The binder, a nanobody, covers a patch of loops and strands on a cupin domain-containing protein from an Acidobacteriota bacterium. All structures and binding effects described here are computed, and none has been measured.

Target: MKHHKLAEIPEEHVTDLFSRRFFTGEKLTMAFLTIKQGSVVPLHRHESEQFSYCISGSLRFVIGGEELVLRAGELVEIPAWVPHEAVAEEDFTGIDVFAPIREDWANGTDDYLRRK

Starting nanobody: QVQLVESGGGLVQAGGSLRLSCAASGNLGDLYEVGWYRQTPGSQRELVATIEMILGGPAGNTNYVDSVKGRFTISGDNAKNTVYLQMSSLKPEDTAVYYCNLLRINPKTIGTGEYWGQGTQVTVSS

The patch includes the target's loop from P42 to R45, nonpolar W81 and P83, a strand surface bearing R60 and E85 to V87, and a basic tail ending in R115 and K116. The nanobody's E33, Y37, T50 and N101 meet R45, while its framework residues L47 and N63 rest against W81. Its L31 and E52 reach R115, and its third binding loop, CDR3, spans the R45 loop, strands and tail. Each step mutates the incumbent, the best design so far.

## Step 1: position 106

Changing N to K at position 106 leaves predicted binding about the same. This CDR3 residue, which grazed target P42, now lies against R115 and hydrogen bonds to the K116 backbone. Binder P107 loses R115, however, so the changes may offset each other. The incumbent stays.

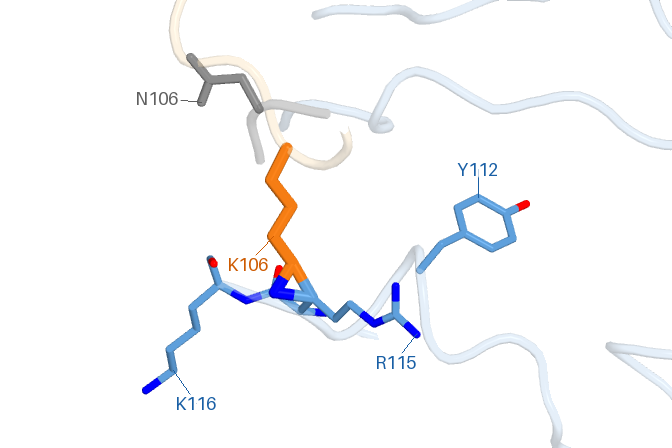
N (gray) to K (orange) at position 106, with target Y112, R115 and K116 (blue). Each close-up shows one of several predicted models, with close polar atoms joined by dashes; the text counts only contacts that most of the models share.

## Step 2: position 33

E to R at position 33 brings a large predicted loss and is dropped. The CDR1 glutamate formed a salt bridge with target R45, and the mutant cannot be placed reliably. Repulsion between the arginines is the likely cause.

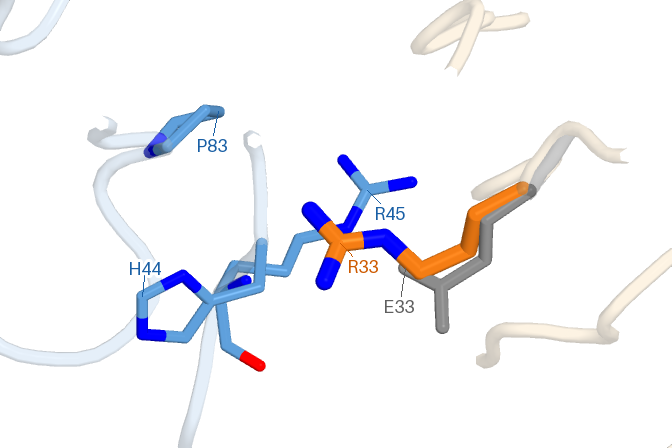
E to R at position 33, overlaid on the earlier pose, with target H44, R45 and P83.

## Step 3: positions 52 and 113

With E to L at position 52 and G to A at position 113, predicted binding is much weaker, and neither is kept. In CDR2, E52 paired with target R115, while G113 in CDR3 only brushed target L43. Leucine cannot form that salt bridge, but the mutant's pose is uncertain and either mutation could contribute.

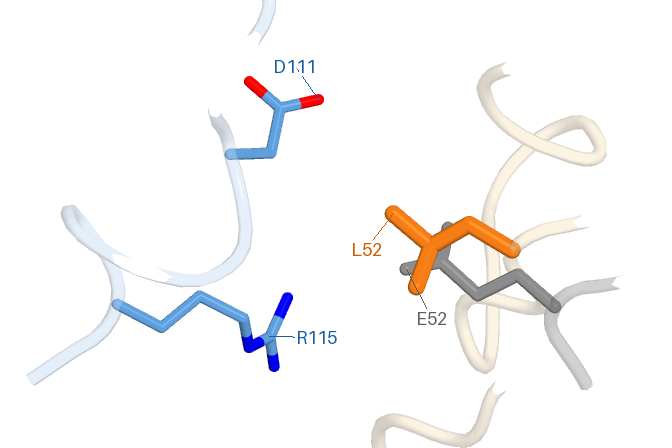
E to L at position 52, with target D111 and R115.

## Step 4: positions 107 and 108

P to L at position 107 and K to P at position 108 together give a predicted gain, making a new incumbent. In CDR3, P107 lay against target R115 and K116, and K108 grazed V40 and K116. Neither replacement holds a steady contact, although binder I110 gains target V62. Moving the proline may reshape the loop, but the contacts explain little.

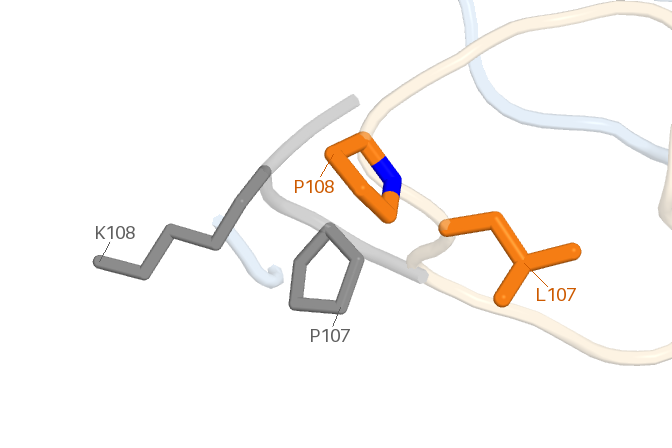
P to L at position 107 and K to P at position 108, with the old binder overlaid on the new pose.

## Step 5: position 52

E to L at position 52, now alone, has a strongly negative predicted effect. No dependable pose emerges, so this mutation is damaging even without the alanine of step 3. Losing the negative charge near target R115 is a plausible reason, and E52 stays.

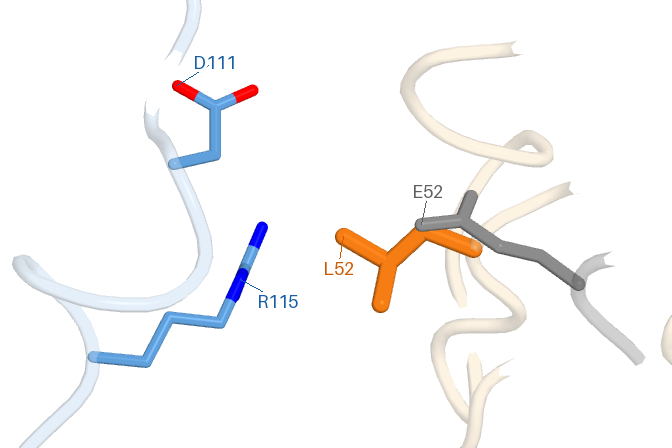
E to L at position 52, beside target D111 and R115.

## Step 6: position 34

V to W at position 34 makes predicted binding stronger and is carried forward. The CDR1 valine scarcely reached target R45, whereas W34 hydrogen bonds to it through the backbone. Binder E114 also gains target G64, while binder L103 loses H44. Since the new bond uses the main chain, the bulky ring may act by repositioning its surroundings.

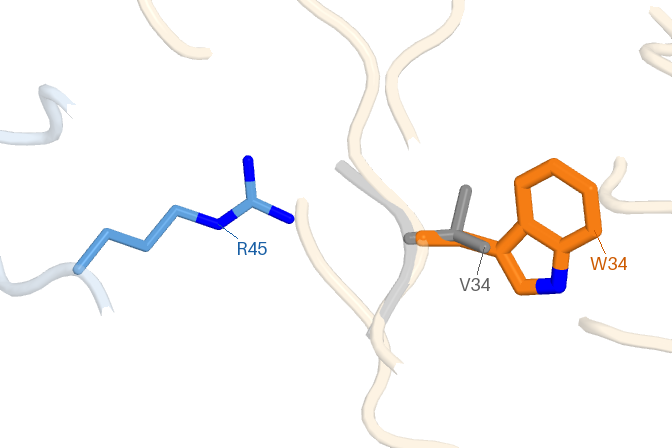
V to W at position 34, with target R45.

## Step 7: position 31

The predicted effect of L to E at position 31 is neutral, so L31 remains. This CDR1 site exchanges packing against target R115 for a salt bridge with it. An added ion pair need not help, perhaps because both charges must give up some water to form it.

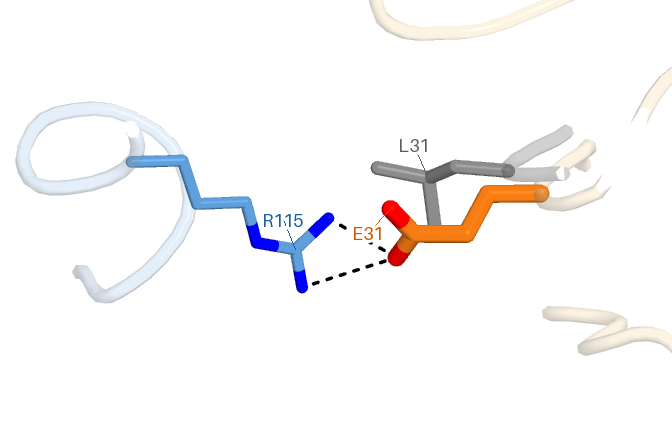
L to E at position 31, with target R115.

## Step 8: positions 101 and 104

Combining N to Y at position 101 with R to V at position 104 produces a large predicted loss, and both are discarded. In CDR3, N101 hydrogen bonded to target R45, and R104 skimmed L43. Tyrosine may crowd R45, but the mutant has no reliable pose and the two effects cannot be separated.

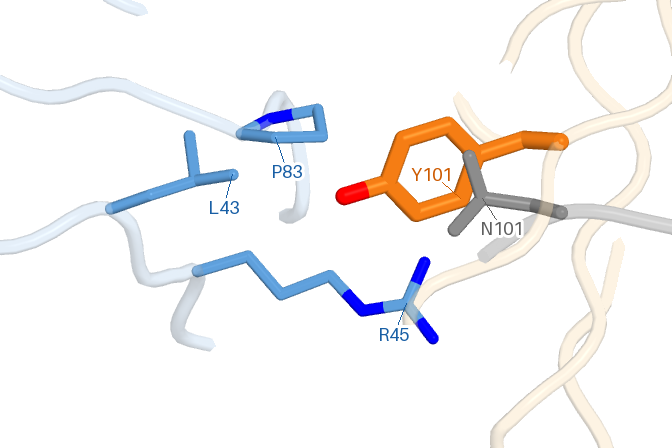
N to Y at position 101, with target L43, R45 and P83.

## Step 9: position 108

P to K at position 108 has a positive predicted effect, and the original lysine rejoins the incumbent. Where proline had no stable contact, K108 merely brushes target V40, but neighboring L107 now settles against target P42, R115 and K116. Removing proline's backbone constraint may let the leucine reach them.

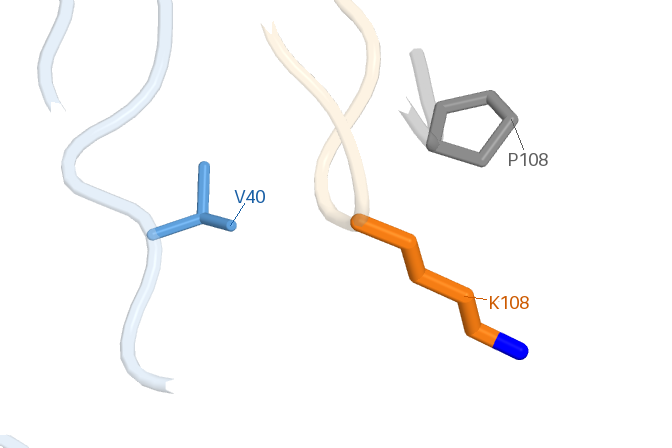
P to K at position 108, with target V40 and the old binder overlaid on the new pose.

## Step 10: position 103

After L to I at position 103, predicted binding is far weaker, so leucine stays. Isoleucine keeps this CDR3 site's contacts with target L43, R45 and P83 and adds H44, while binder E114 loses a hydrogen bond to the target's G65 backbone. These changes hardly explain so large a loss, though branching nearer the backbone may fit poorly.

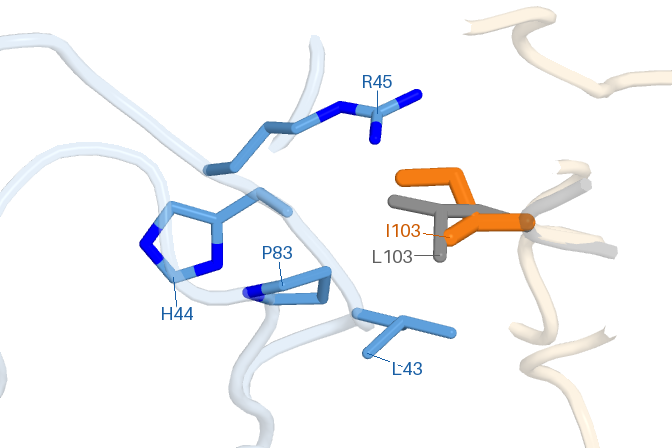
L to I at position 103, with target L43, H44, R45 and P83.

## Step 11: position 105

I to M at position 105 yields a predicted loss and is set aside. Both side chains lightly touch target P42 and L43, with methionine trading R115 for Y112. Binder E33 gains a backbone hydrogen bond to R45, but E114 loses target G64 and G65, suggesting an unfavorable shift further along CDR3.

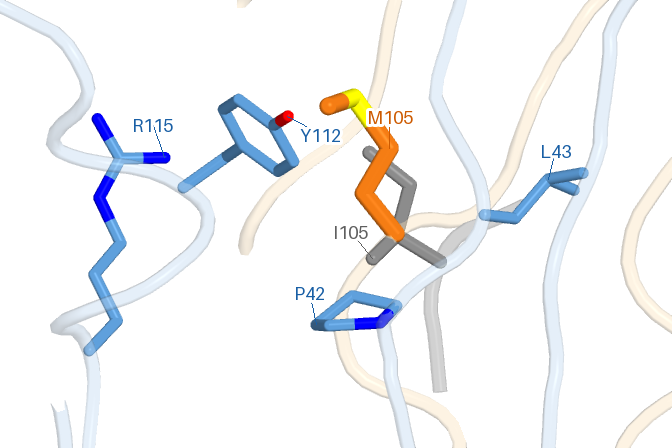
I to M at position 105, with target P42, L43, Y112 and R115.

## Step 12: position 50

T to K at position 50 sharply weakens predicted binding and is rejected. The small CDR2 threonine sat against target R45, and the mutant finds no convincing pose. Lysine probably brings both excess length and a repelling charge.

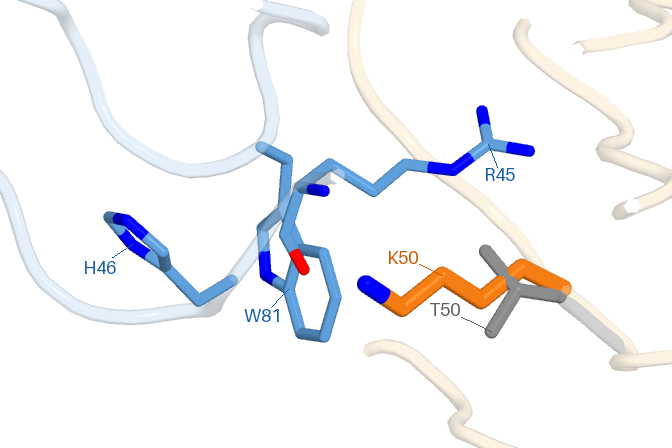
T to K at position 50, overlaid on the earlier pose, with target R45, H46 and W81.

## Step 13: position 109

T to I at position 109 makes little difference to predicted binding, and the incumbent stands. Either residue only grazes target V40 and E85, so the added nonpolar surface presumably has little to cover.

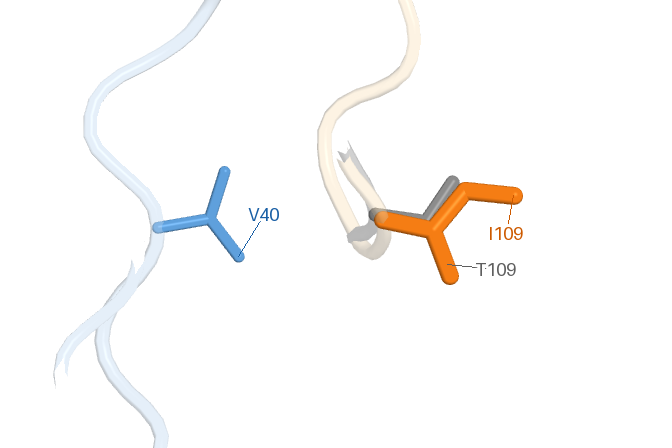
T to I at position 109, with target V40.

## Step 14: positions 101 and 103

Pairing N to Y at position 101 with L to I at position 103 causes a large predicted loss, and neither is retained. Both original residues contacted target R45, and the mutant's placement is uncertain. Isoleucine alone was already very costly, so the tyrosine's own effect remains unknown.

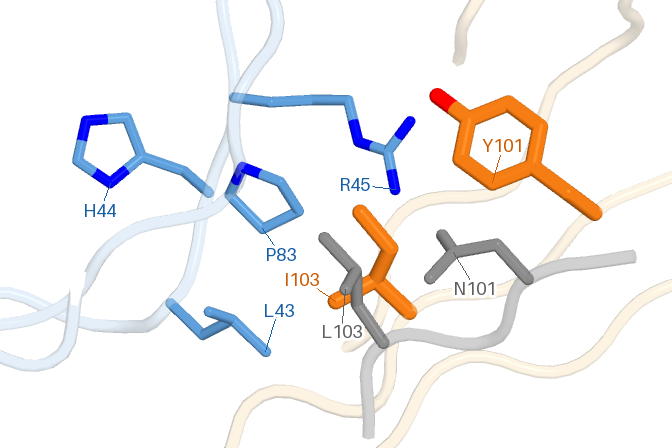
N to Y at position 101 and L to I at position 103, with target L43, H44, R45 and P83.

## Step 15: position 50

For T to W at position 50, the predicted effect is negative, and threonine stays. Tryptophan leaves target R45 for W81, which binder N63 no longer touches, while binder M53 gains target R115. Taken with the lysine result, this suggests that the site suits a small side chain.

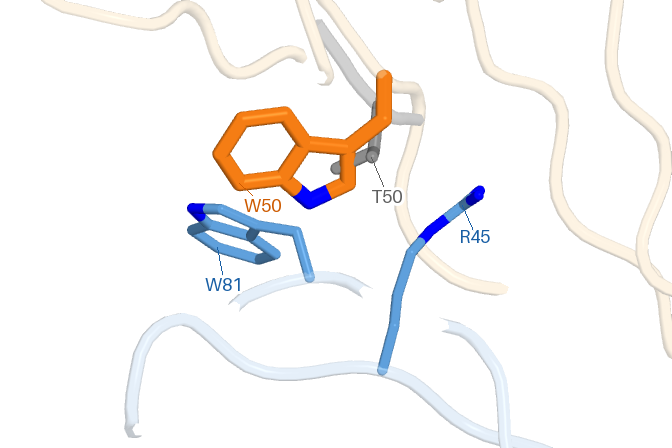
T to W at position 50, with target R45 and W81.

## Step 16: position 103

L to Y at position 103 leaves predicted binding much weaker and is not adopted. Leucine nestled among target L43, R45 and P83, whereas the mutant has no trustworthy pose. With isoleucine also disfavored, the site appears sensitive to shape as well as size.

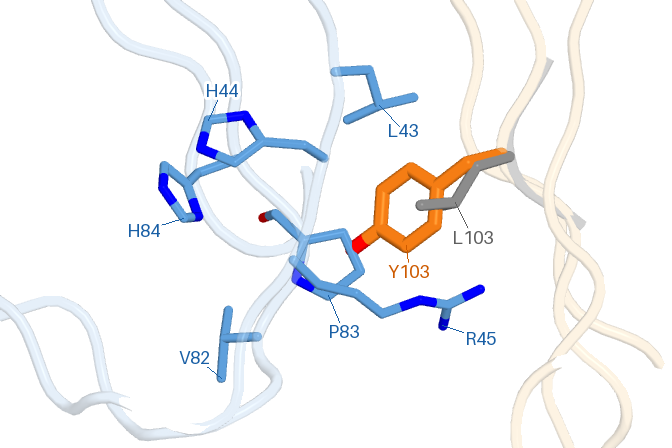
L to Y at position 103, overlaid on the earlier pose, with target L43 to R45 and V82 to H84.

## Step 17: positions 31 and 110

L to Y at position 31 and I to R at position 110 bring a large predicted loss, leaving the incumbent unchanged. Y31 preserves packing against target R115. I110 covered target R60, V62 and E85 to V87, but arginine keeps only the V87 packing and, despite a salt bridge to E67, sits near positively charged R60. Binder E114 also loses target G64 and G65. Position 110 is the likelier cause, although it is not tested alone.

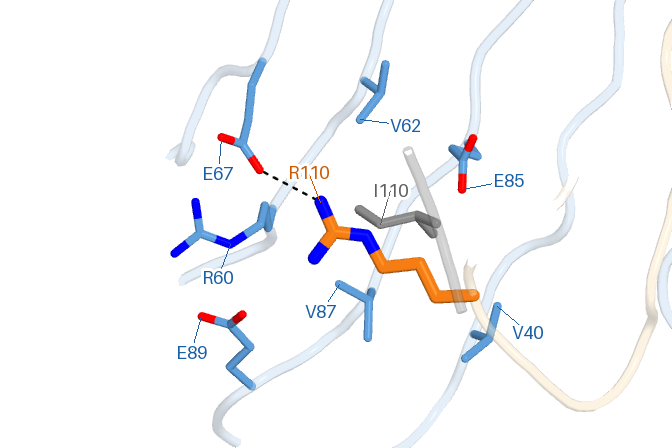
I to R at position 110, with target residues including R60, V62, E67, E85 and V87.

## The resulting design

The best design is the incumbent from step 9, carrying V to W at position 34 and P to L at position 107. Its interface is modelled with confidence, and its predicted binding is far stronger than at the start.

Final nanobody: QVQLVESGGGLVQAGGSLRLSCAASGNLGDLYEWGWYRQTPGSQRELVATIEMILGGPAGNTNYVDSVKGRFTISGDNAKNTVYLQMSSLKPEDTAVYYCNLLRINLKTIGTGEYWGQGTQVTVSS

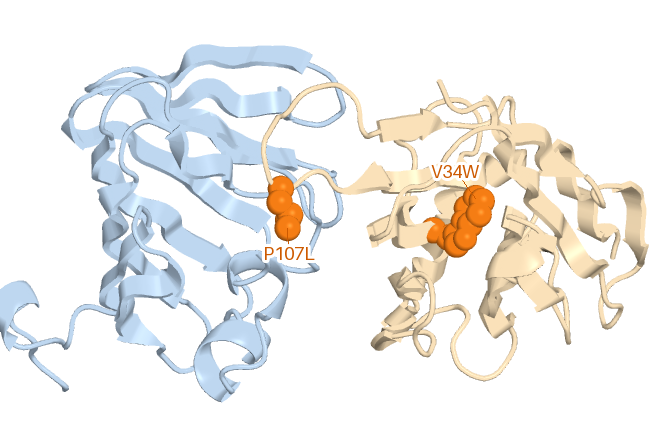
The final complex, with the target pale blue, the binder pale orange and the changed side chains as orange spheres.

## What this target wants

Around target R45, the predictions favor a binder with acidic E33, hydrogen-bonding Y37 and N101, small T50, and leucine in particular at 103. They also favor W34 and acidic E52, although neither shows a steady contact in the final model.

Nonpolar packing carries much of the remainder: binder L47 against target W81, L107 against P42 and the tail, and I110 across the strands. Binder G111 and E114 add hydrogen bonds to target E85 and G65, respectively. Positions 31 and 109 tolerate the single substitutions tried.

The predictions argue against positive charge facing target R45, and probably R60, against large residues at binder position 50, and against methionine at 105. With leucine at 107, they prefer lysine to proline at 108.